Designing an antibody Fv against a Rosistilla integron gene cassette protein

The target is an integron gene cassette protein from Rosistilla, or possibly one domain of it.

Target sequence: MSNAQRLDEVRAFLQAWFSKSHPSNVWSATESILISDGHYCGRRFAFGPYTAIWFVEENQVKIFDPDGSVAVRQDCSELFGEEPTIEIRRAA

The binder is an antibody Fv, made of a heavy and a light variable domain.

Starting design: VH: QVQLVQSGAEVKKPGASVKVSCKASGYTFTDYAINWVRQAPGQGLEWMGDIMIEFGITQYDKKFQGRVTMTRDTSISTAYMELSRLRSDDTAVYYCARLDSSGKYPKGFAVWGQGTTVTVSS VL: DIQMTQSPSFLSASVGDRVTITCRASQGIYNYLAWYQQKPEKAPKRLIYAASNLASGVPSRFSGSGSGTEFTLTISSLQPEDFATYYCQQLYAPPTTFGQGTKLEIK

The site on the target combines strands and loops. The strands supply the hydrophobic L34, I53, F55 and F64, along with R44, Y50 and K62. The loops supply the stretch from H22 to W27, the pair G48 and P49, and the stretch from D65 to V70, which includes the acidic D67.

Residues are numbered sequentially along each chain. Binder residues are marked heavy or light, and all others belong to the target. Each design makes one swap in the working design, meaning the best one so far. All structures and binding effects here are predicted by computation, and none is measured in a laboratory.

Design 1. Heavy Y32A removes an aromatic ring in CDR-H1 that rests against target D67. With this swap, the binder is predicted to end up binding worse. The variant cannot be placed reliably on the target, so its contacts are unknown. A reasonable inference is that the ring helps hold the D67 loop and alanine is too short to do so. The starting design remains the working design.

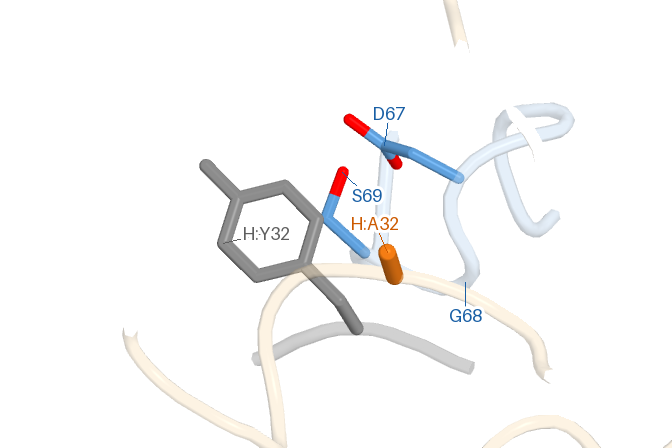
Heavy Y32A is shown with the old side chain in gray, the new one in orange, and target D67, G68 and S69 in blue. In every panel, a dashed line is a polar contact in that particular model; the text follows the consensus of the predictions, so the two can differ.

Design 2. Heavy M52L changes a CDR-H2 methionine that lies against target F64. When introduced into this binder, the swap improves predicted binding. Leucine keeps the F64 contact and also reaches G68, while heavy Y32 picks up a contact with S69. Leucine is branched and less flexible than methionine, so it probably fits this hydrophobic spot with less loss of freedom. The swap is carried forward.

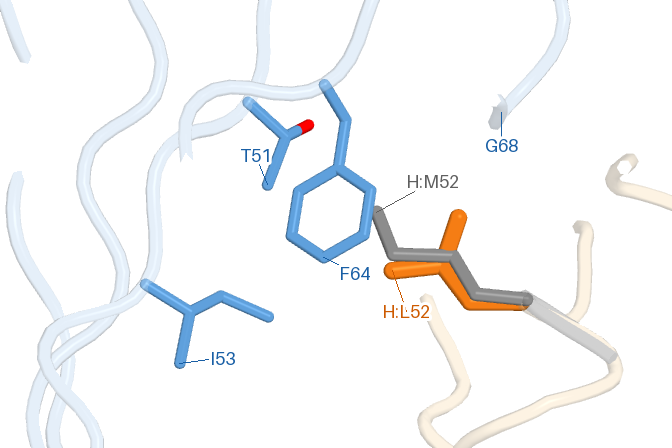
Heavy M52L is shown among target T51, I53, F64 and G68.

Design 3. Heavy K104I replaces a CDR-H3 lysine that touches target S21 and hydrogen bonds through its backbone to Y50. Relative to the working design, the swap makes the Fv a poorer predicted binder. Isoleucine preserves both interactions and adds packing against W17 and H22, so the contacts do not explain the result. Perhaps a flexible, charged side chain suits these surroundings better. Lysine stays.

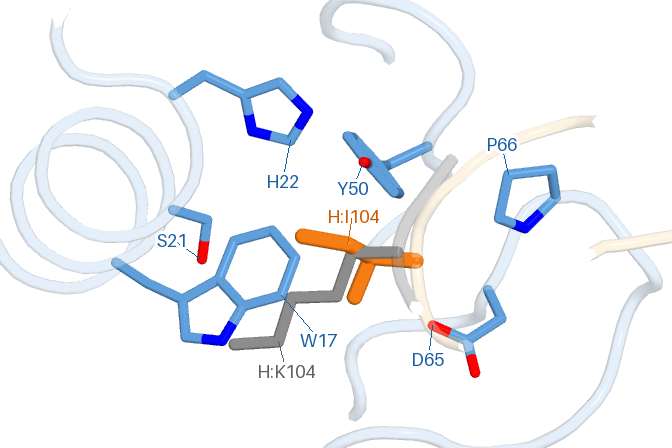
Heavy K104I appears with target W17, S21, H22, Y50, D65 and P66.

Design 4. Light Y30F takes the hydroxyl off a CDR-L1 tyrosine that leans on target N25 and hydrogen bonds to the backbone of V26. As a variant of the working design, it is expected to be a weaker binder. Phenylalanine still meets N25, but the bond to V26 is gone. Since the side chains differ only in the hydroxyl, that bond is the likely cause. Tyrosine is retained.

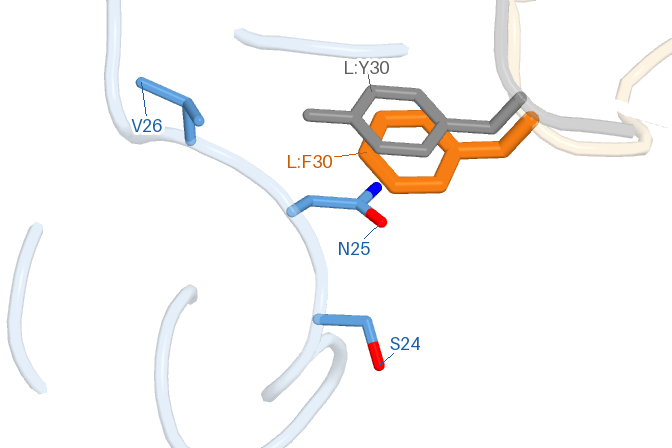
Light Y30F is shown beside target S24, N25 and V26.

Design 5. Heavy A33R puts a long, positive side chain at a CDR-H1 position whose backbone hydrogen bonds to the backbone of target D67. The binder ends up with far worse predicted binding. Arginine keeps the backbone bond, lies against D67, and adds hydrogen bonds to T51 and the backbone of P66, while heavy Y32 loses S69. The new bonds probably fail to repay the cost of fitting a large charged group into the interface and stripping away its water. Alanine stays.

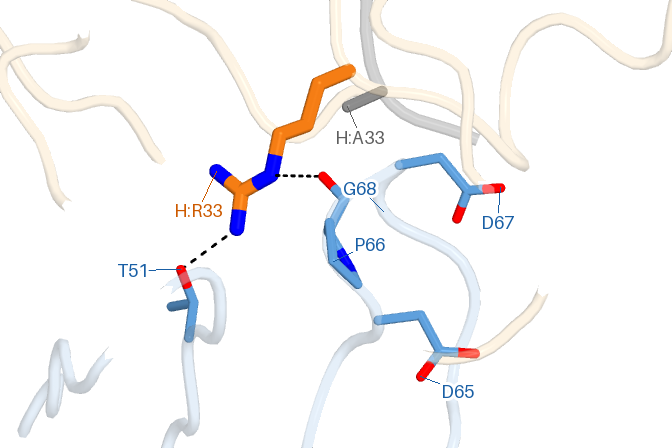
Heavy A33R is drawn with target T51 and the loop from D65 to G68.

Design 6. Heavy S101T adds a methyl group to a CDR-H3 serine that sits against target P66 and D67 and hydrogen bonds to D67. Once introduced, the swap is predicted to impair binding severely. No dependable bound arrangement emerges, so any explanation is tentative. Threonine still has a hydroxyl, but its branch may crowd the target loop or turn the hydroxyl away from D67. The swap is dropped.

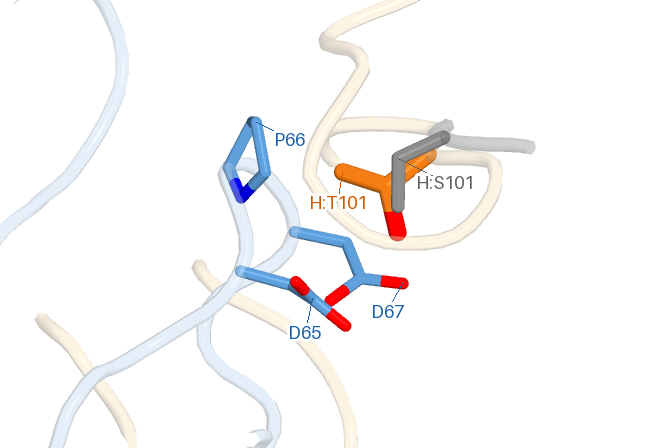
Heavy S101T is laid onto the earlier design's pose, next to target D65, P66 and D67.

Design 7. Heavy P106Y replaces a CDR-H3 proline that nestles against target P49 and P66. Compared with the working design, the result is a much poorer binder in the prediction. Tyrosine touches P66 but not P49, and the Fv shifts on the target. Heavy Y32 loses S69, heavy L52 loses G68, and heavy K104 loses its backbone bond to Y50. Such scattered losses suggest that the compact, rigid proline helps set both the loop's shape and the seating of the Fv. Proline is kept.

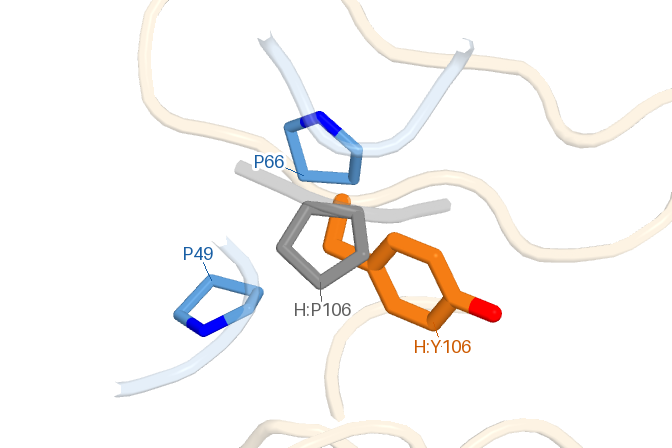
Heavy P106Y is shown with target P49 and P66.

Design 8. Heavy T58Q changes a CDR-H2 threonine whose backbone hydrogen bonds to target R44. This variant of the working design is predicted to be a stronger binder. Glutamine makes the same backbone bond, and the differences appear in the light chain. Light Y32 and light Y92 now pack against W27, and light Y92 also hydrogen bonds to it. In exchange, light Y30 loses its bond to V26, light Y32 its bond to H22, and light Y92 its contact with G48. The local contacts do not explain the gain, though the engagement of W27 may contribute. The swap joins the working design.

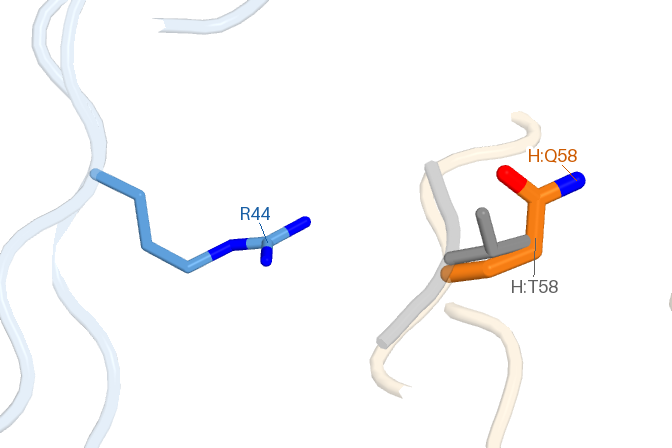
Heavy T58Q is shown beside target R44.

Design 9. Heavy F55W enlarges a CDR-H2 ring that is surrounded by target F55, K62, F64 and V70. With tryptophan here, the binder is computed to end up binding far worse. Its position on the target is too uncertain to describe new contacts. Phenylalanine probably fills this largely hydrophobic space already, leaving little room for an indole. The working design is unchanged.

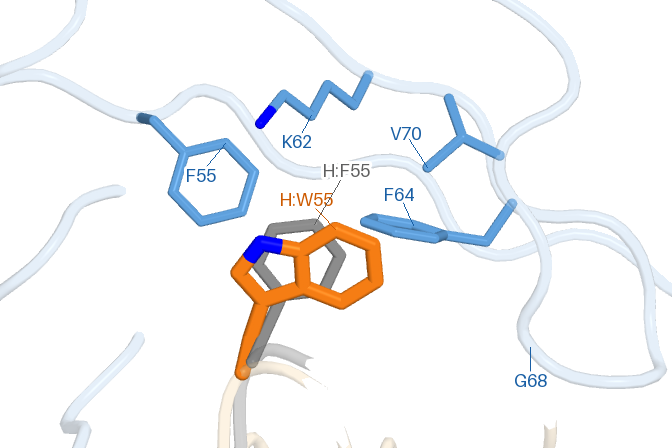
Heavy F55W appears with target F55, K62, F64, G68 and V70.

Design 10. Heavy I57L moves the branch point of a CDR-H2 side chain that contacts target L34, I53 and F55. When introduced into this binder, the swap impairs modelled binding. Leucine reaches only target F55. Elsewhere, the light chain's contacts with W27 disappear, its bonds to V26 and H22 return, and the backbone of heavy K104 bonds to H22. The two side chains are equal in size, so isoleucine's shape is probably what suits these strands. Isoleucine stays.

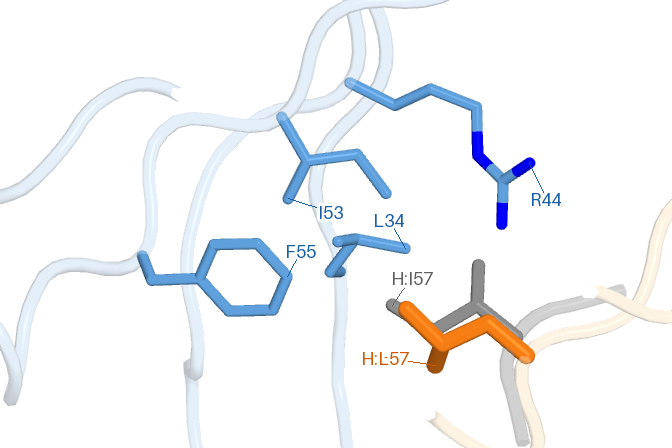
Heavy I57L is drawn with target L34, R44, I53 and F55.

Design 11. Light Y92N puts a small amide in place of a CDR-L3 tyrosine that both packs against target W27 and hydrogen bonds to it. Relative to the working design, the swap makes the Fv a better predicted binder. Asparagine gives up the packing but still bonds to W27, and light Y30 regains its bond to the backbone of V26. The smaller residue may let this target loop satisfy both partners at once. The swap is carried forward.

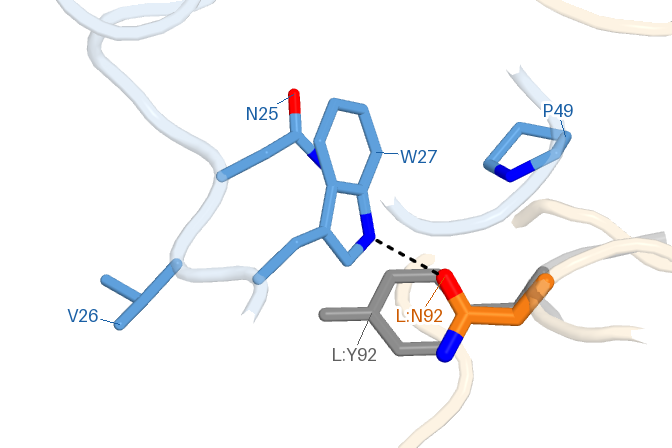
Light Y92N is shown with target N25, V26, W27 and P49.

Design 12. Heavy L99V shortens a CDR-H3 leucine that rests on target P66 and D67. As a variant of the working design, it is predicted to be a much weaker binder. Valine touches only D67. Heavy S101 also loses its P66 contact and a hydrogen bond to D67, and heavy Y32 loses S69. Leucine's reach seems to hold the target loop where these neighbors can engage it. Leucine is retained.

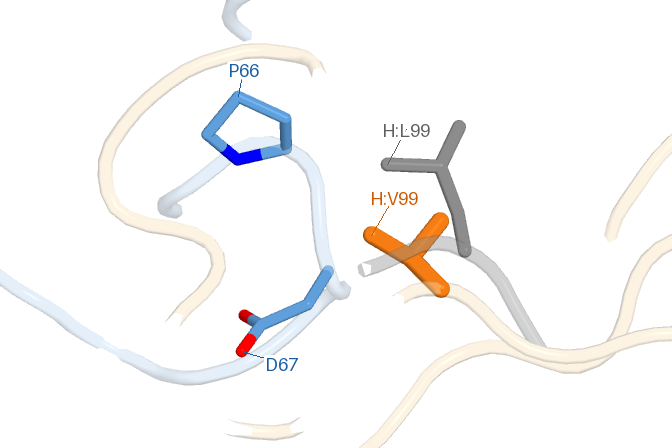
Heavy L99V is shown next to target P66 and D67.

Design 13. Heavy S101D places a carboxylate where serine touches target P66 and D67 and now hydrogen bonds to both the side chain and the backbone of D67. Here the binder is expected to end up binding far worse. Aspartate brings its negative charge close to D67, the serine's bonds vanish, and the Fv moves. Heavy Y32 loses S69, heavy G103 loses a backbone bond to Y50, and light Y32 loses W27. Repulsion is a likely cause, but neutral threonine also fares badly, so the position appears to need serine's small size as well as its hydroxyl. Serine stays.

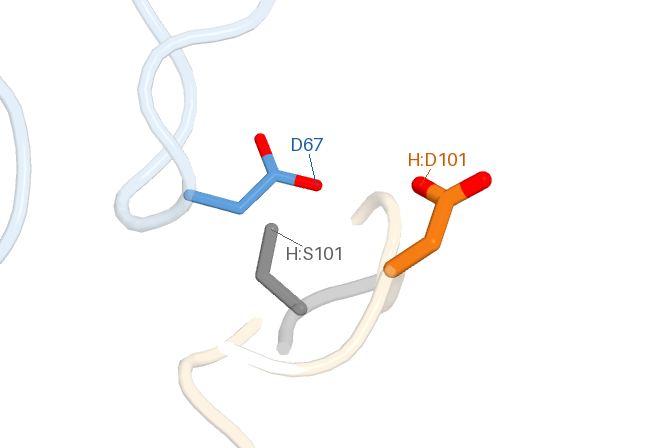
Heavy S101D is shown near target D67, with the old binder laid onto the new pose.

Design 14. Heavy D31A removes a negative charge from a CDR-H1 residue that only grazes target G68 and S69 in the working design. When introduced, the swap has essentially no effect on predicted binding. Alanine brushes the same residues just as lightly, which suggests that the side chain contributes little. The working design keeps aspartate.

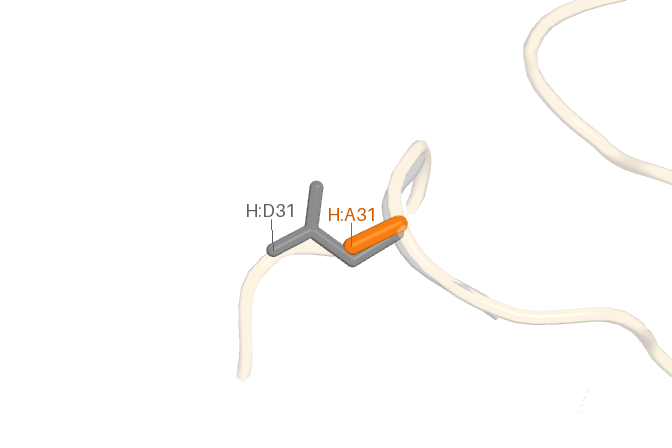
Heavy D31A is shown with no target residue close enough to be drawn.

Design 15. Heavy L52F puts an aromatic ring in place of the CDR-H2 leucine that contacts target F64 and G68. Relative to the working design, the swap is predicted to make a poorer binder. Phenylalanine keeps both contacts and adds T51, so lost packing is not the explanation. Leucine outperforms both methionine and phenylalanine, which suggests that the space suits a compact, branched side chain. Leucine stays.

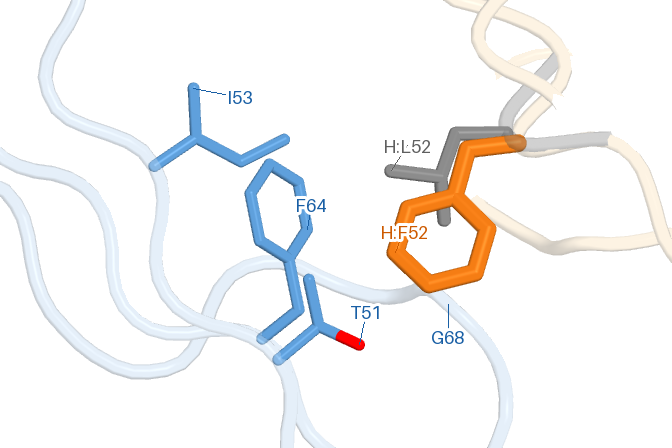
Heavy L52F is shown among target T51, I53, F64 and G68.

The best design overall carries heavy M52L/T58Q and light Y92N. It is predicted to bind far better than the starting design, and its interface is modelled with confidence.

Final design: VH: QVQLVQSGAEVKKPGASVKVSCKASGYTFTDYAINWVRQAPGQGLEWMGDILIEFGIQQYDKKFQGRVTMTRDTSISTAYMELSRLRSDDTAVYYCARLDSSGKYPKGFAVWGQGTTVTVSS VL: DIQMTQSPSFLSASVGDRVTITCRASQGIYNYLAWYQQKPEKAPKRLIYAASNLASGVPSRFSGSGSGTEFTLTISSLQPEDFATYYCQQLNAPPTTFGQGTKLEIK

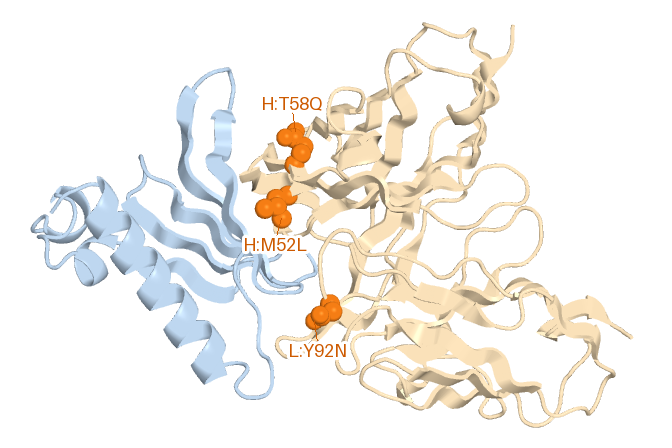
The whole final complex is shown with the target in pale blue, the binder in pale orange, and the side chains that differ from the start as orange spheres.

Against this target, the predictions favor a close fit around P66 and D67. That means an aromatic ring at heavy Y32, a small residue at heavy A33 with its backbone bonded to D67, the full reach of heavy L99, a small hydrogen bond donor at heavy S101, and the compact ring of heavy P106. On the hydrophobic strands, they favor specific nonpolar shapes: heavy L52 against F64, heavy F55 among target F55, K62, F64 and V70, and heavy I57 across target L34, I53 and F55.

Along the target loop from N25 to W27, the predictions favor well-placed polar groups, namely the hydroxyl of light Y30 and the small amide of light N92, with light Y32 packing alongside. They also prefer glutamine at heavy 58 and lysine at heavy 104, although both bond through their backbones and the reasons remain unclear. Heavy 31 tolerates alanine.

The predictions argue against large side chains at heavy 33 and 106, a ring at heavy 52, a bigger ring at heavy 55, a shorter side chain at heavy 99, and threonine or a negative charge at heavy 101. Added contacts alone are a poor guide here, and even a conservative swap can cost much of the predicted binding.